The target is a SET domain-containing protein from Algoriphagus, and the sequence used here may represent just one domain of it.

Target sequence: MNTSSSNPIYPSLTGHSDLYIAPAGEKGRGVFAARNFRKGELIERCCIIEFDQKDHYRYAGNILEHYVFLWDKRKKSLALALGFGSLYNHSSEPNCSYSREINRKTLLFRARQDIFPNQEITIHYGPAGESFNPKT

Starting binder, a helical miniprotein of 68 residues: MSEANRARKERIIRQTDDLMRRLVEKKDLRAYFVANQLMEFVLKDLEPTPDDLDFFENMIASMKVKLQ

The predicted pose of the binder on its target:
Amino acid sequence: MNTSSSNPIYPSLTGHSDLYIAPAGEKGRGVFAARNFRKGELIERCCIIEFDQKDHYRYAGNILEHYVFLWDKRKKSLALALGFGSLYNHSSEPNCSYSREINRKTLLFRARQDIFPNQEITIHYGPAGESFNPKT
Amino acid sequence: MSEANRARKERIIRQTDDLMRRLVEKKDLRAYFVANQLMEFVLKDLEPTPDDLDFFENMIASMKVKLQ
Repeated sequence: MNTSSSNPIYPSLTGHSDLYIAPAGEKGRGVFAARNFRKGELIERCCIIEFDQKDHYRYAGNILEHYVFLWDKRKKSLALALGFGSLYNHSSEPNCSYSREINRKTLLFRARQDIFPNQEITIHYGPAGESFNPKT
Repeated sequence: MSEANRARKERIIRQTDDLMRRLVEKKDLRAYFVANQLMEFVLKDLEPTPDDLDFFENMIASMKVKLQ
């Protein structure tokens, strides 16, 4: 727990983190469980920064465009997920799912099955999972 | 839905699919994820308004700028 004189980051101000970042082989970095999560358990509730698609277009060409979620179709809005929300990798056999809480401006990540410490937490990116999943 | 809007939606579906294919070829999984979310929104919208179609087209145009 105690480190040198450096200040802890915001998540560690409340104690130990449930999640950590580590190498995930060819995928680069990934999000990993630091404890057990039971099937159906909430893994992370990510606040999002919501912005208008038209404002995004005016600032397009930056790295952020690869990390957005489509958010509220009615408002034509996008979201930048905070916390680890934009860092979860793809798997064709994911152990995690996500959903949008539009009114709360949060993105929820939930365990689809029991997840044990040091397992990577993954979601499914799309219908072409077999064709772009490097391990199929 | 008007024939014109139906034609626009079908064109958007084809353009998004082509974008997703090209992003797989580039191994850009992050951009692919954004494109797939767009496809899901388009497919779920059975009766898109002209404003909805504008939104979808603007998103496609934005992502295509990066494919060069």

The site includes the target's stretch from Glu65 to Leu78, a strand carrying Tyr98 and Arg100, and a loop running from Ile123 to Phe132. The binder lays its second helix across the middle, with the first helix beside that loop and the third toward target Gln53, Lys73 and Lys76.

Each variant makes one mutation in the incumbent, the best design up to that point. All structures, and every gain, loss or unchanged result, are computational estimates rather than measurements.

## Phe33 to Arg

Of the starting design and its Phe33 to Arg variant, the better predicted binder is the starting design. Phe33, on the second helix, sits among target Phe69, Tyr98, Ile123 and Tyr125. Arginine probably fares poorly because it brings a charge into this hydrophobic cluster, although the variant cannot be placed reliably on the target.

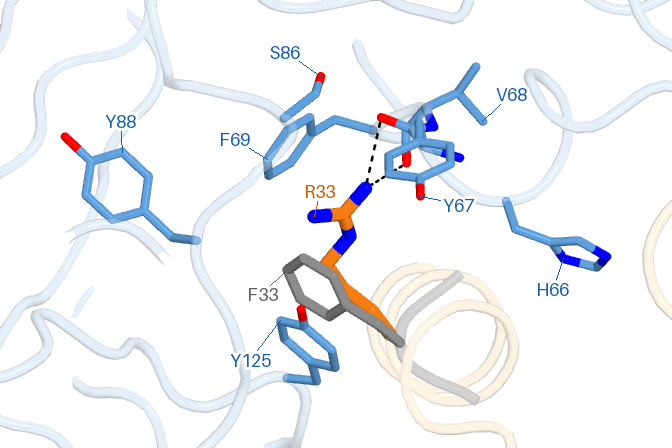
Phe33 to Arg, with the old side chain in gray, the new one in orange, and target residues including Phe69 and Tyr125 in blue. Each close-up shows one of several predicted models, with close polar atoms joined by dashes; the description keeps to bonds found in a majority of the models.

## Phe41 to Ile

Once Phe41 to Ile is introduced, the predicted interaction weakens. Near the end of the second helix, the phenylalanine lies against target Leu70, Trp71, Lys73 and Arg100. The new contacts are uncertain, but a shorter, branched side chain is unlikely to cover the same surface as the flat ring.

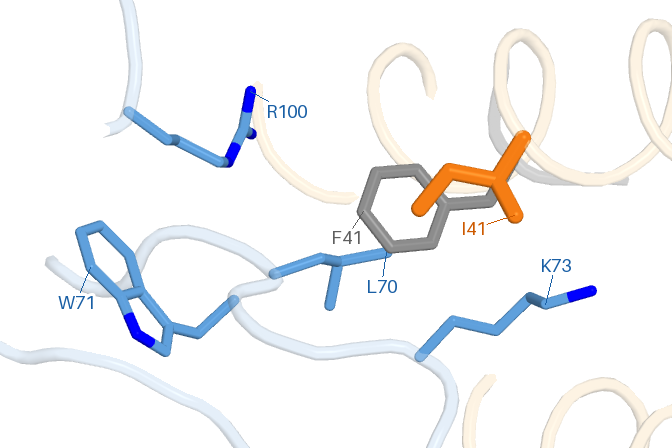
Phe41 to Ile, beside target Leu70, Trp71, Lys73 and Arg100.

## Arg30 to Asn

With Arg30 mutated to Asn, the modelled interaction is severely undermined. The arginine extends from the second helix along target His66 and Tyr67, hydrogen bonding to Tyr125 and the backbone of Ser86. No dependable binding arrangement emerges for the variant. Asparagine can form hydrogen bonds too, but presumably lacks the reach.

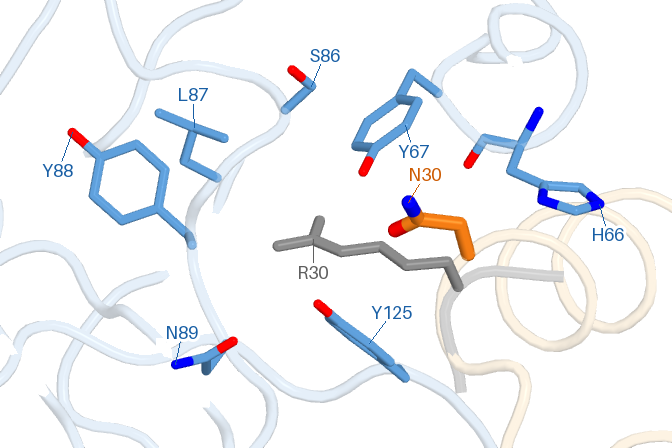
Arg30 to Asn, laid onto the earlier design's pose, with target His66, Tyr67, Ser86 and Tyr125.

## Phe55 to Gln

Modelling suggests that, on mutation of Phe55 to Gln, the binder loses a great deal of affinity. This third-helix ring rests against target Gln53, Leu70 and Lys76. A flexible polar amide is probably a poor substitute for its nonpolar face, though the variant's placement is too uncertain to show this.

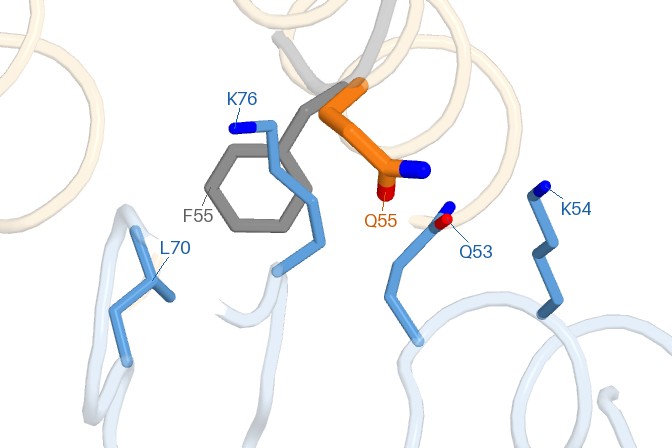
Phe55 to Gln, superimposed on the earlier design's pose, near target Gln53, Leu70 and Lys76.

## Phe33 to Val

Between the incumbent and the Phe33 to Val variant, the incumbent is predicted to bind far better. Valine is hydrophobic, but probably too small to span target Phe69, Tyr98, Ile123 and Tyr125 as phenylalanine does. Without a trustworthy model of the complex, an underfilled pocket remains an inference.

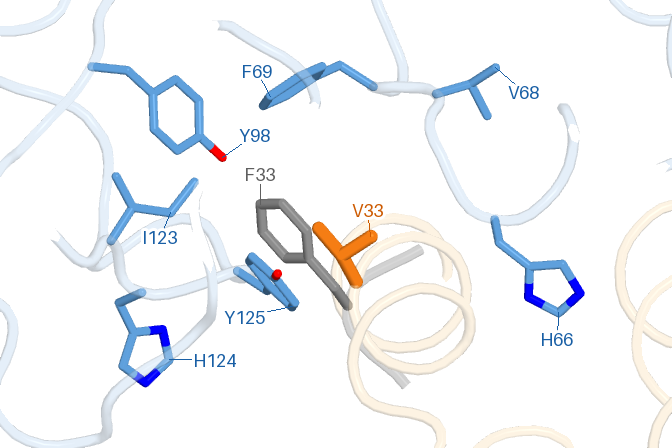
Phe33 to Val, among target Phe69, Tyr98, Ile123 and Tyr125.

## Arg30 to Ile

Once Arg30 is changed to Ile, the computed interaction weakens sharply. The variant's contacts are unresolved, but an isoleucine side chain cannot replace the hydrogen bonds to target Ser86 and Tyr125. Taken with the asparagine result, this suggests that the position needs both length and a hydrogen-donating tip.

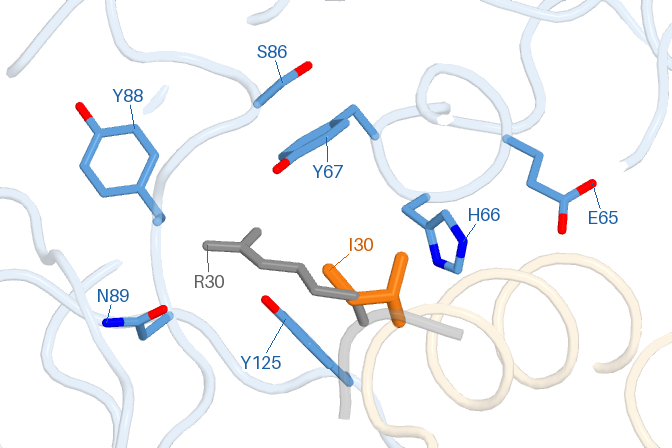
Arg30 to Ile, with target His66, Tyr67, Ser86 and Tyr125.

## Phe33 to Trp

Mutating Phe33 to Trp is predicted to undermine the interaction greatly. Tryptophan keeps the aromatic character, yet yields no reliable fit. The space between target Phe69, Tyr98, Ile123 and Tyr125 seems to select for size and shape as well as hydrophobicity, since charged, smaller and larger replacements all fall short.

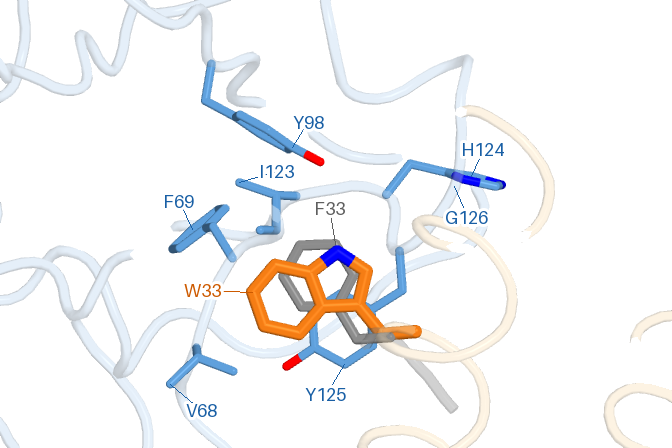
Phe33 to Trp, with target Phe69, Tyr98, Ile123 and Tyr125.

## Val34 to Tyr

Modelling suggests that Val34 to Tyr costs the binder affinity. Valine makes a compact hydrophobic contact from the second helix to target Val68. Where the tyrosine would settle is unclear, but there may be too little room for a phenol ring in the middle of the interface.

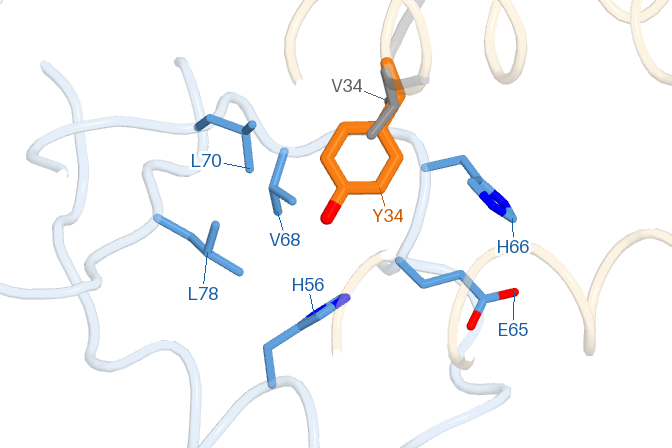
Val34 to Tyr, near target His66, Val68, Leu70 and Leu78.

## Tyr32 to Gln

Of the incumbent and the Tyr32 to Gln variant, the better modelled binder is the incumbent, still the starting design. Tyr32, on the second helix, leans on target Tyr125 and Gly126. Glutamine's contacts cannot be assigned with confidence; it probably offers this loop less surface to lie against.

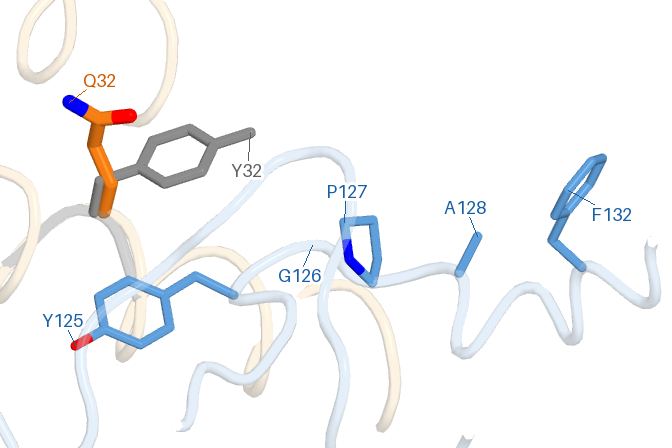
Tyr32 to Gln, beside target Tyr125, Gly126, Pro127 and Ala128.

## Lys66 to His

Once Lys66 to His is introduced, the predicted interaction strengthens, and the mutation is carried forward. Near the end of the third helix, lysine simply rests against target Glu65. Histidine keeps that contact, adds a hydrogen bond to the glutamate and meets the target's own His66. Its compact ring plausibly helps by combining packing with a well-placed donor.

Other contacts shift too. Binder Asp28 gains a hydrogen bond to target His66, binder Ile13 reaches target Phe132, and binder Val24 trades target Phe132 for Ala128. Binder Met20 and Asn36 lose touch with target Pro127.

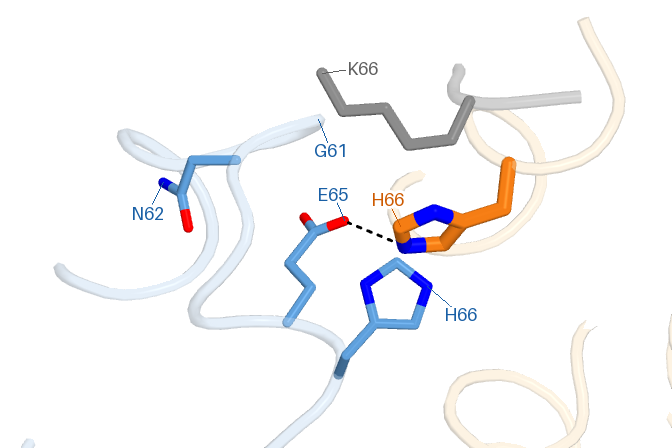
Binder Lys66 to His, with target Gly61, Asn62, Glu65 and His66.

## Ala31 to Leu

With Ala31 mutated to Leu, the computed interaction is reinforced, and this variant becomes the incumbent. The second-helix alanine only grazes target His66, whereas leucine lies against both Glu65 and His66, probably filling unused space. Binder His66 now touches target Gly61 and loses its packing with target Glu65, while keeping the hydrogen bond. Binder Ile13 and Asp17 lose contact with target Phe132 and Ser131, respectively.

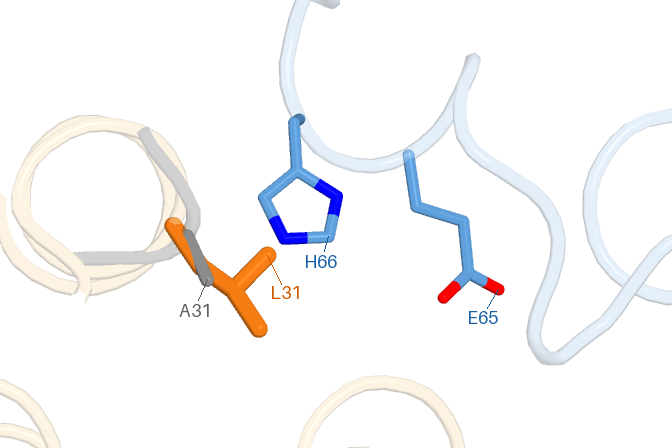
Ala31 to Leu, next to target Glu65 and His66.

## Leu29 to Val

Modelling suggests that the binder retains about the same affinity on mutation of Leu29 to Val, so the incumbent stays. At the start of the second helix, either side chain reaches target Tyr125, which may explain the tolerance. Binder Met20 and Asn36 regain target Pro127, and Asn36 hydrogen bonds to the backbone of target Ala128, without evident benefit.

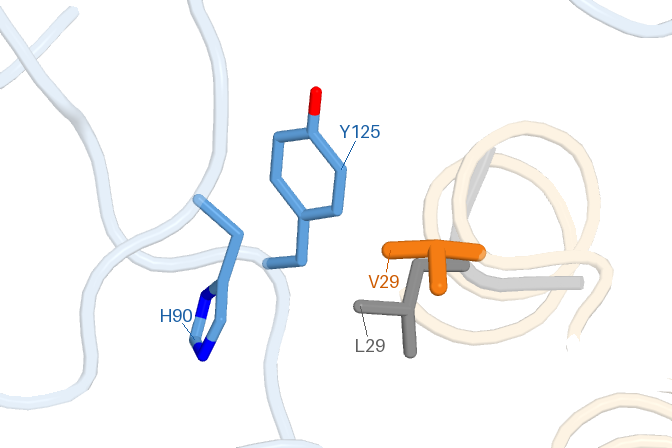
Leu29 to Val, with target His90 and Tyr125.

## Phe56 to Tyr

Of the incumbent and the Phe56 to Tyr variant, the better predicted binder is the variant, which takes over. By now this third-helix phenylalanine only brushes target Lys73, and tyrosine does the same. Elsewhere, binder Asp52 gains packing against target Lys73, while binder Gln37 loses its packing against target Leu70. These contacts do not clearly explain the improvement.

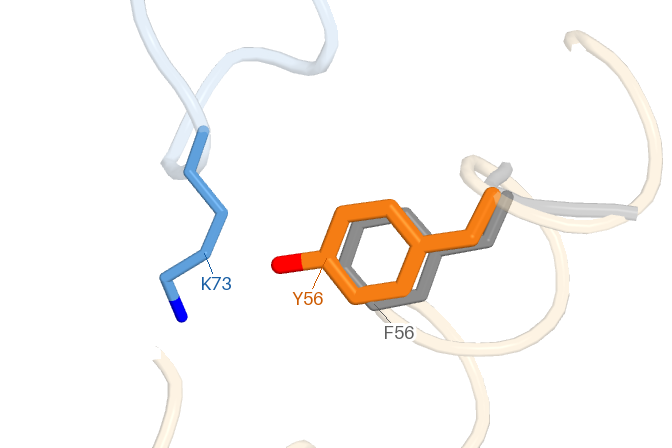
Phe56 to Tyr, near target Lys73.

## His66 to Phe

Once binder His66 is changed to Phe, the modelled interaction weakens. Phenylalanine contacts target Gly61, Glu65 and His66, but cannot make histidine's hydrogen bond to Glu65, a likely reason for the decline. Binder Gln37 recovers its packing with target Leu70, while binder Asn36, Phe41 and Asp52 lose theirs with target Gly126, Arg100 and Lys73, respectively.

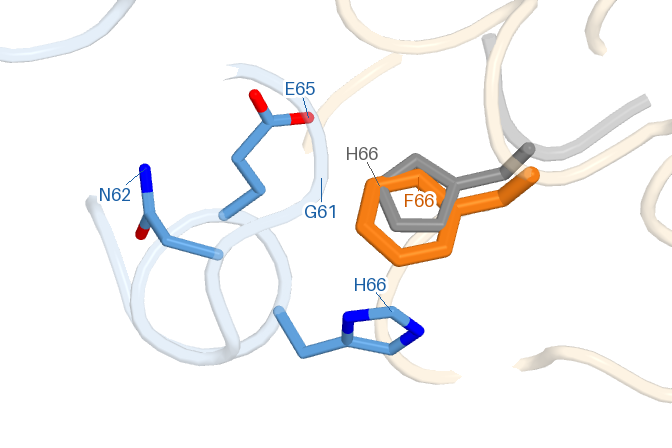
Binder His66 to Phe, with target Gly61, Asn62, Glu65 and His66.

## Leu29 to Gly

Mutating Leu29 to Gly leaves the predicted interaction essentially undisturbed, and leucine is kept. Glycine gives up the packing against target Tyr125 and makes only glancing contact with it and Phe132. Together with the valine result, this implies that the side chain here contributes little, despite lying at the interface.

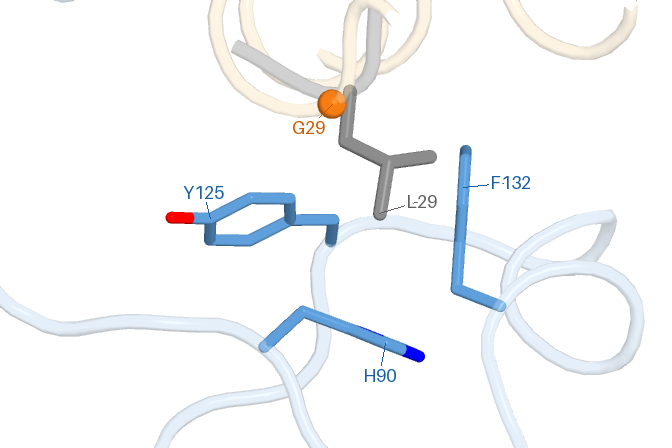
Leu29 to Gly, with target His90, Tyr125 and Phe132.

## Gln37 to Met

Modelling suggests that the binder loses affinity on mutation of Gln37 to Met. From the second helix, glutamine touches target Phe69 and hydrogen bonds to Arg100 and the Leu70 backbone. Methionine lies against Phe69 and Leu70 but makes neither bond, probably leaving those polar groups less well satisfied.

Binder Asn36, Phe41 and Asp45 also lose packing with target Tyr125, Arg100 and Lys73, respectively. Added packing from binder Val24 to target Phe132 and from binder Asp52 to target Lys76 does not compensate.

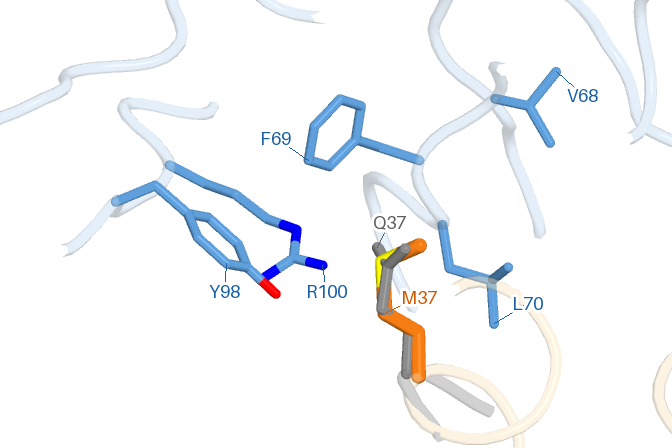
Gln37 to Met, among target Phe69, Leu70, Tyr98 and Arg100.

## Ile13 to Leu

Between the incumbent and the Ile13 to Leu variant, neither is predicted to bind appreciably better, so isoleucine stays. Both isomers contact target Phe132 from the first helix, and the position of the branch seems to matter little.

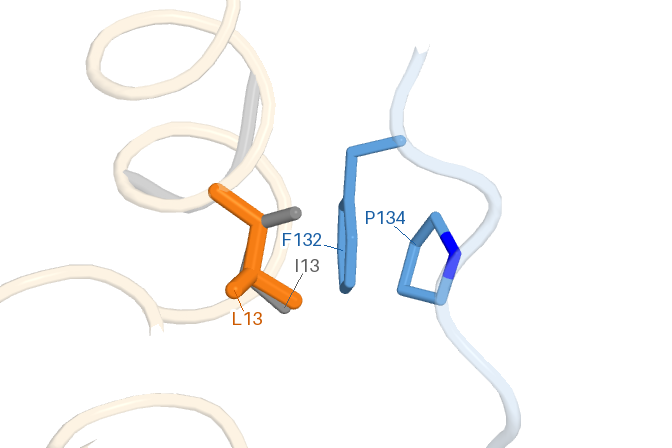
Ile13 to Leu, beside target Phe132 and Pro134.

## Asp17 to Glu

Once Asp17 to Glu is introduced, the computed interaction persists much as before, and the incumbent stands. The first-helix aspartate rests on target Phe132, whereas glutamate scarcely meets it. Binder Met20 picks up a contact with that ring, which may offset the loss.

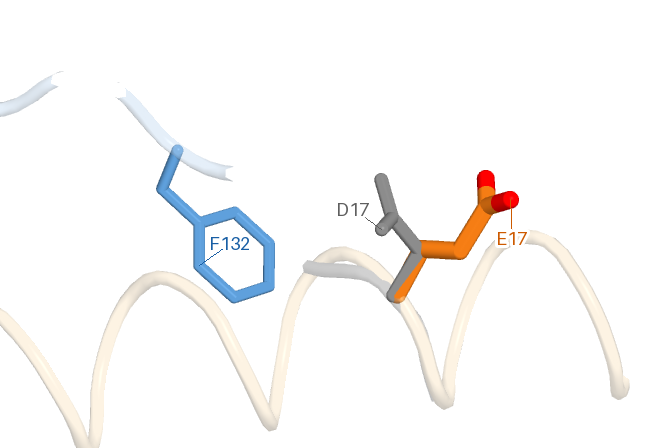
Asp17 to Glu, near target Phe132.

## Asp45 to Glu

With Asp45 mutated to Glu, the predicted interaction is undermined. From the loop between the second and third helices, aspartate both packs against target Lys73 and forms a salt bridge with it. Glutamate keeps only the bridge, and binder Asp52 loses both its bridge and its packing with that lysine. Binder Phe41 also loses target Arg100, although binder Gln37 regains packing with target Leu70. The extra methylene probably upsets the geometry that lets the acids share the lysine.

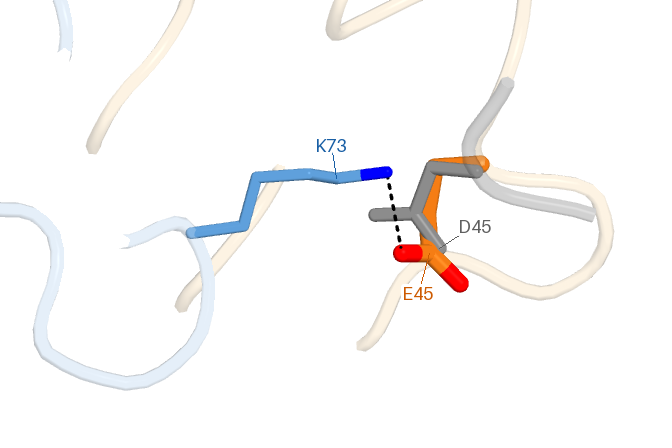
Asp45 to Glu, with target Lys73.

## What the target wants from a binder

The best design carries Lys66 to His, Ala31 to Leu and Phe56 to Tyr. It is predicted to bind far better than the starting design, and its interface is modelled with confidence.

Final sequence: MSEANRARKERIIRQTDDLMRRLVEKKDLRLYFVANQLMEFVLKDLEPTPDDLDFYENMIASMKVHLQ

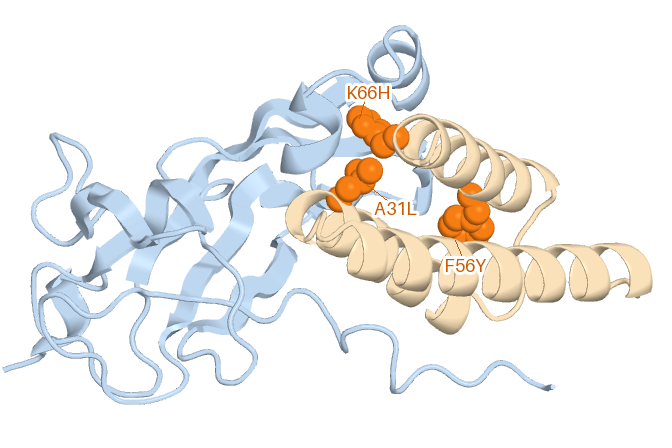
The final complex, with the target in pale blue, the binder in pale orange and the side chains that differ from the start as orange spheres.

The predictions favor an interface built on the binder's second helix. Position 33 suits phenylalanine, enclosed by target Phe69, Tyr98, Ile123 and Tyr125. Position 30 suits arginine, which reaches target Ser86 and Tyr125, and position 37 suits an amide that bonds to target Leu70 and Arg100. Around these, the favored binder side chains are aromatic at 32 and 41, compact at 34, and leucine at 31, against target Glu65 and His66.

On the third helix, the models favor phenylalanine at 55, a ring at 66 that can hydrogen bond to target Glu65 and, for unclear reasons, tyrosine at 56. In the preceding loop they prefer the short acid at 45, sharing target Lys73 with binder Asp52. Binder positions 13, 17 and 29 tolerate the substitutions tried.

The predictions argue most strongly against resizing binder Phe33, shortening Arg30 or exchanging the Phe55 ring for a polar chain. They also discourage trading hydrogen bonds for hydrophobic contact at 37 and 66, adding bulk at 34, and lengthening the acid at 45, even though its charge is preserved.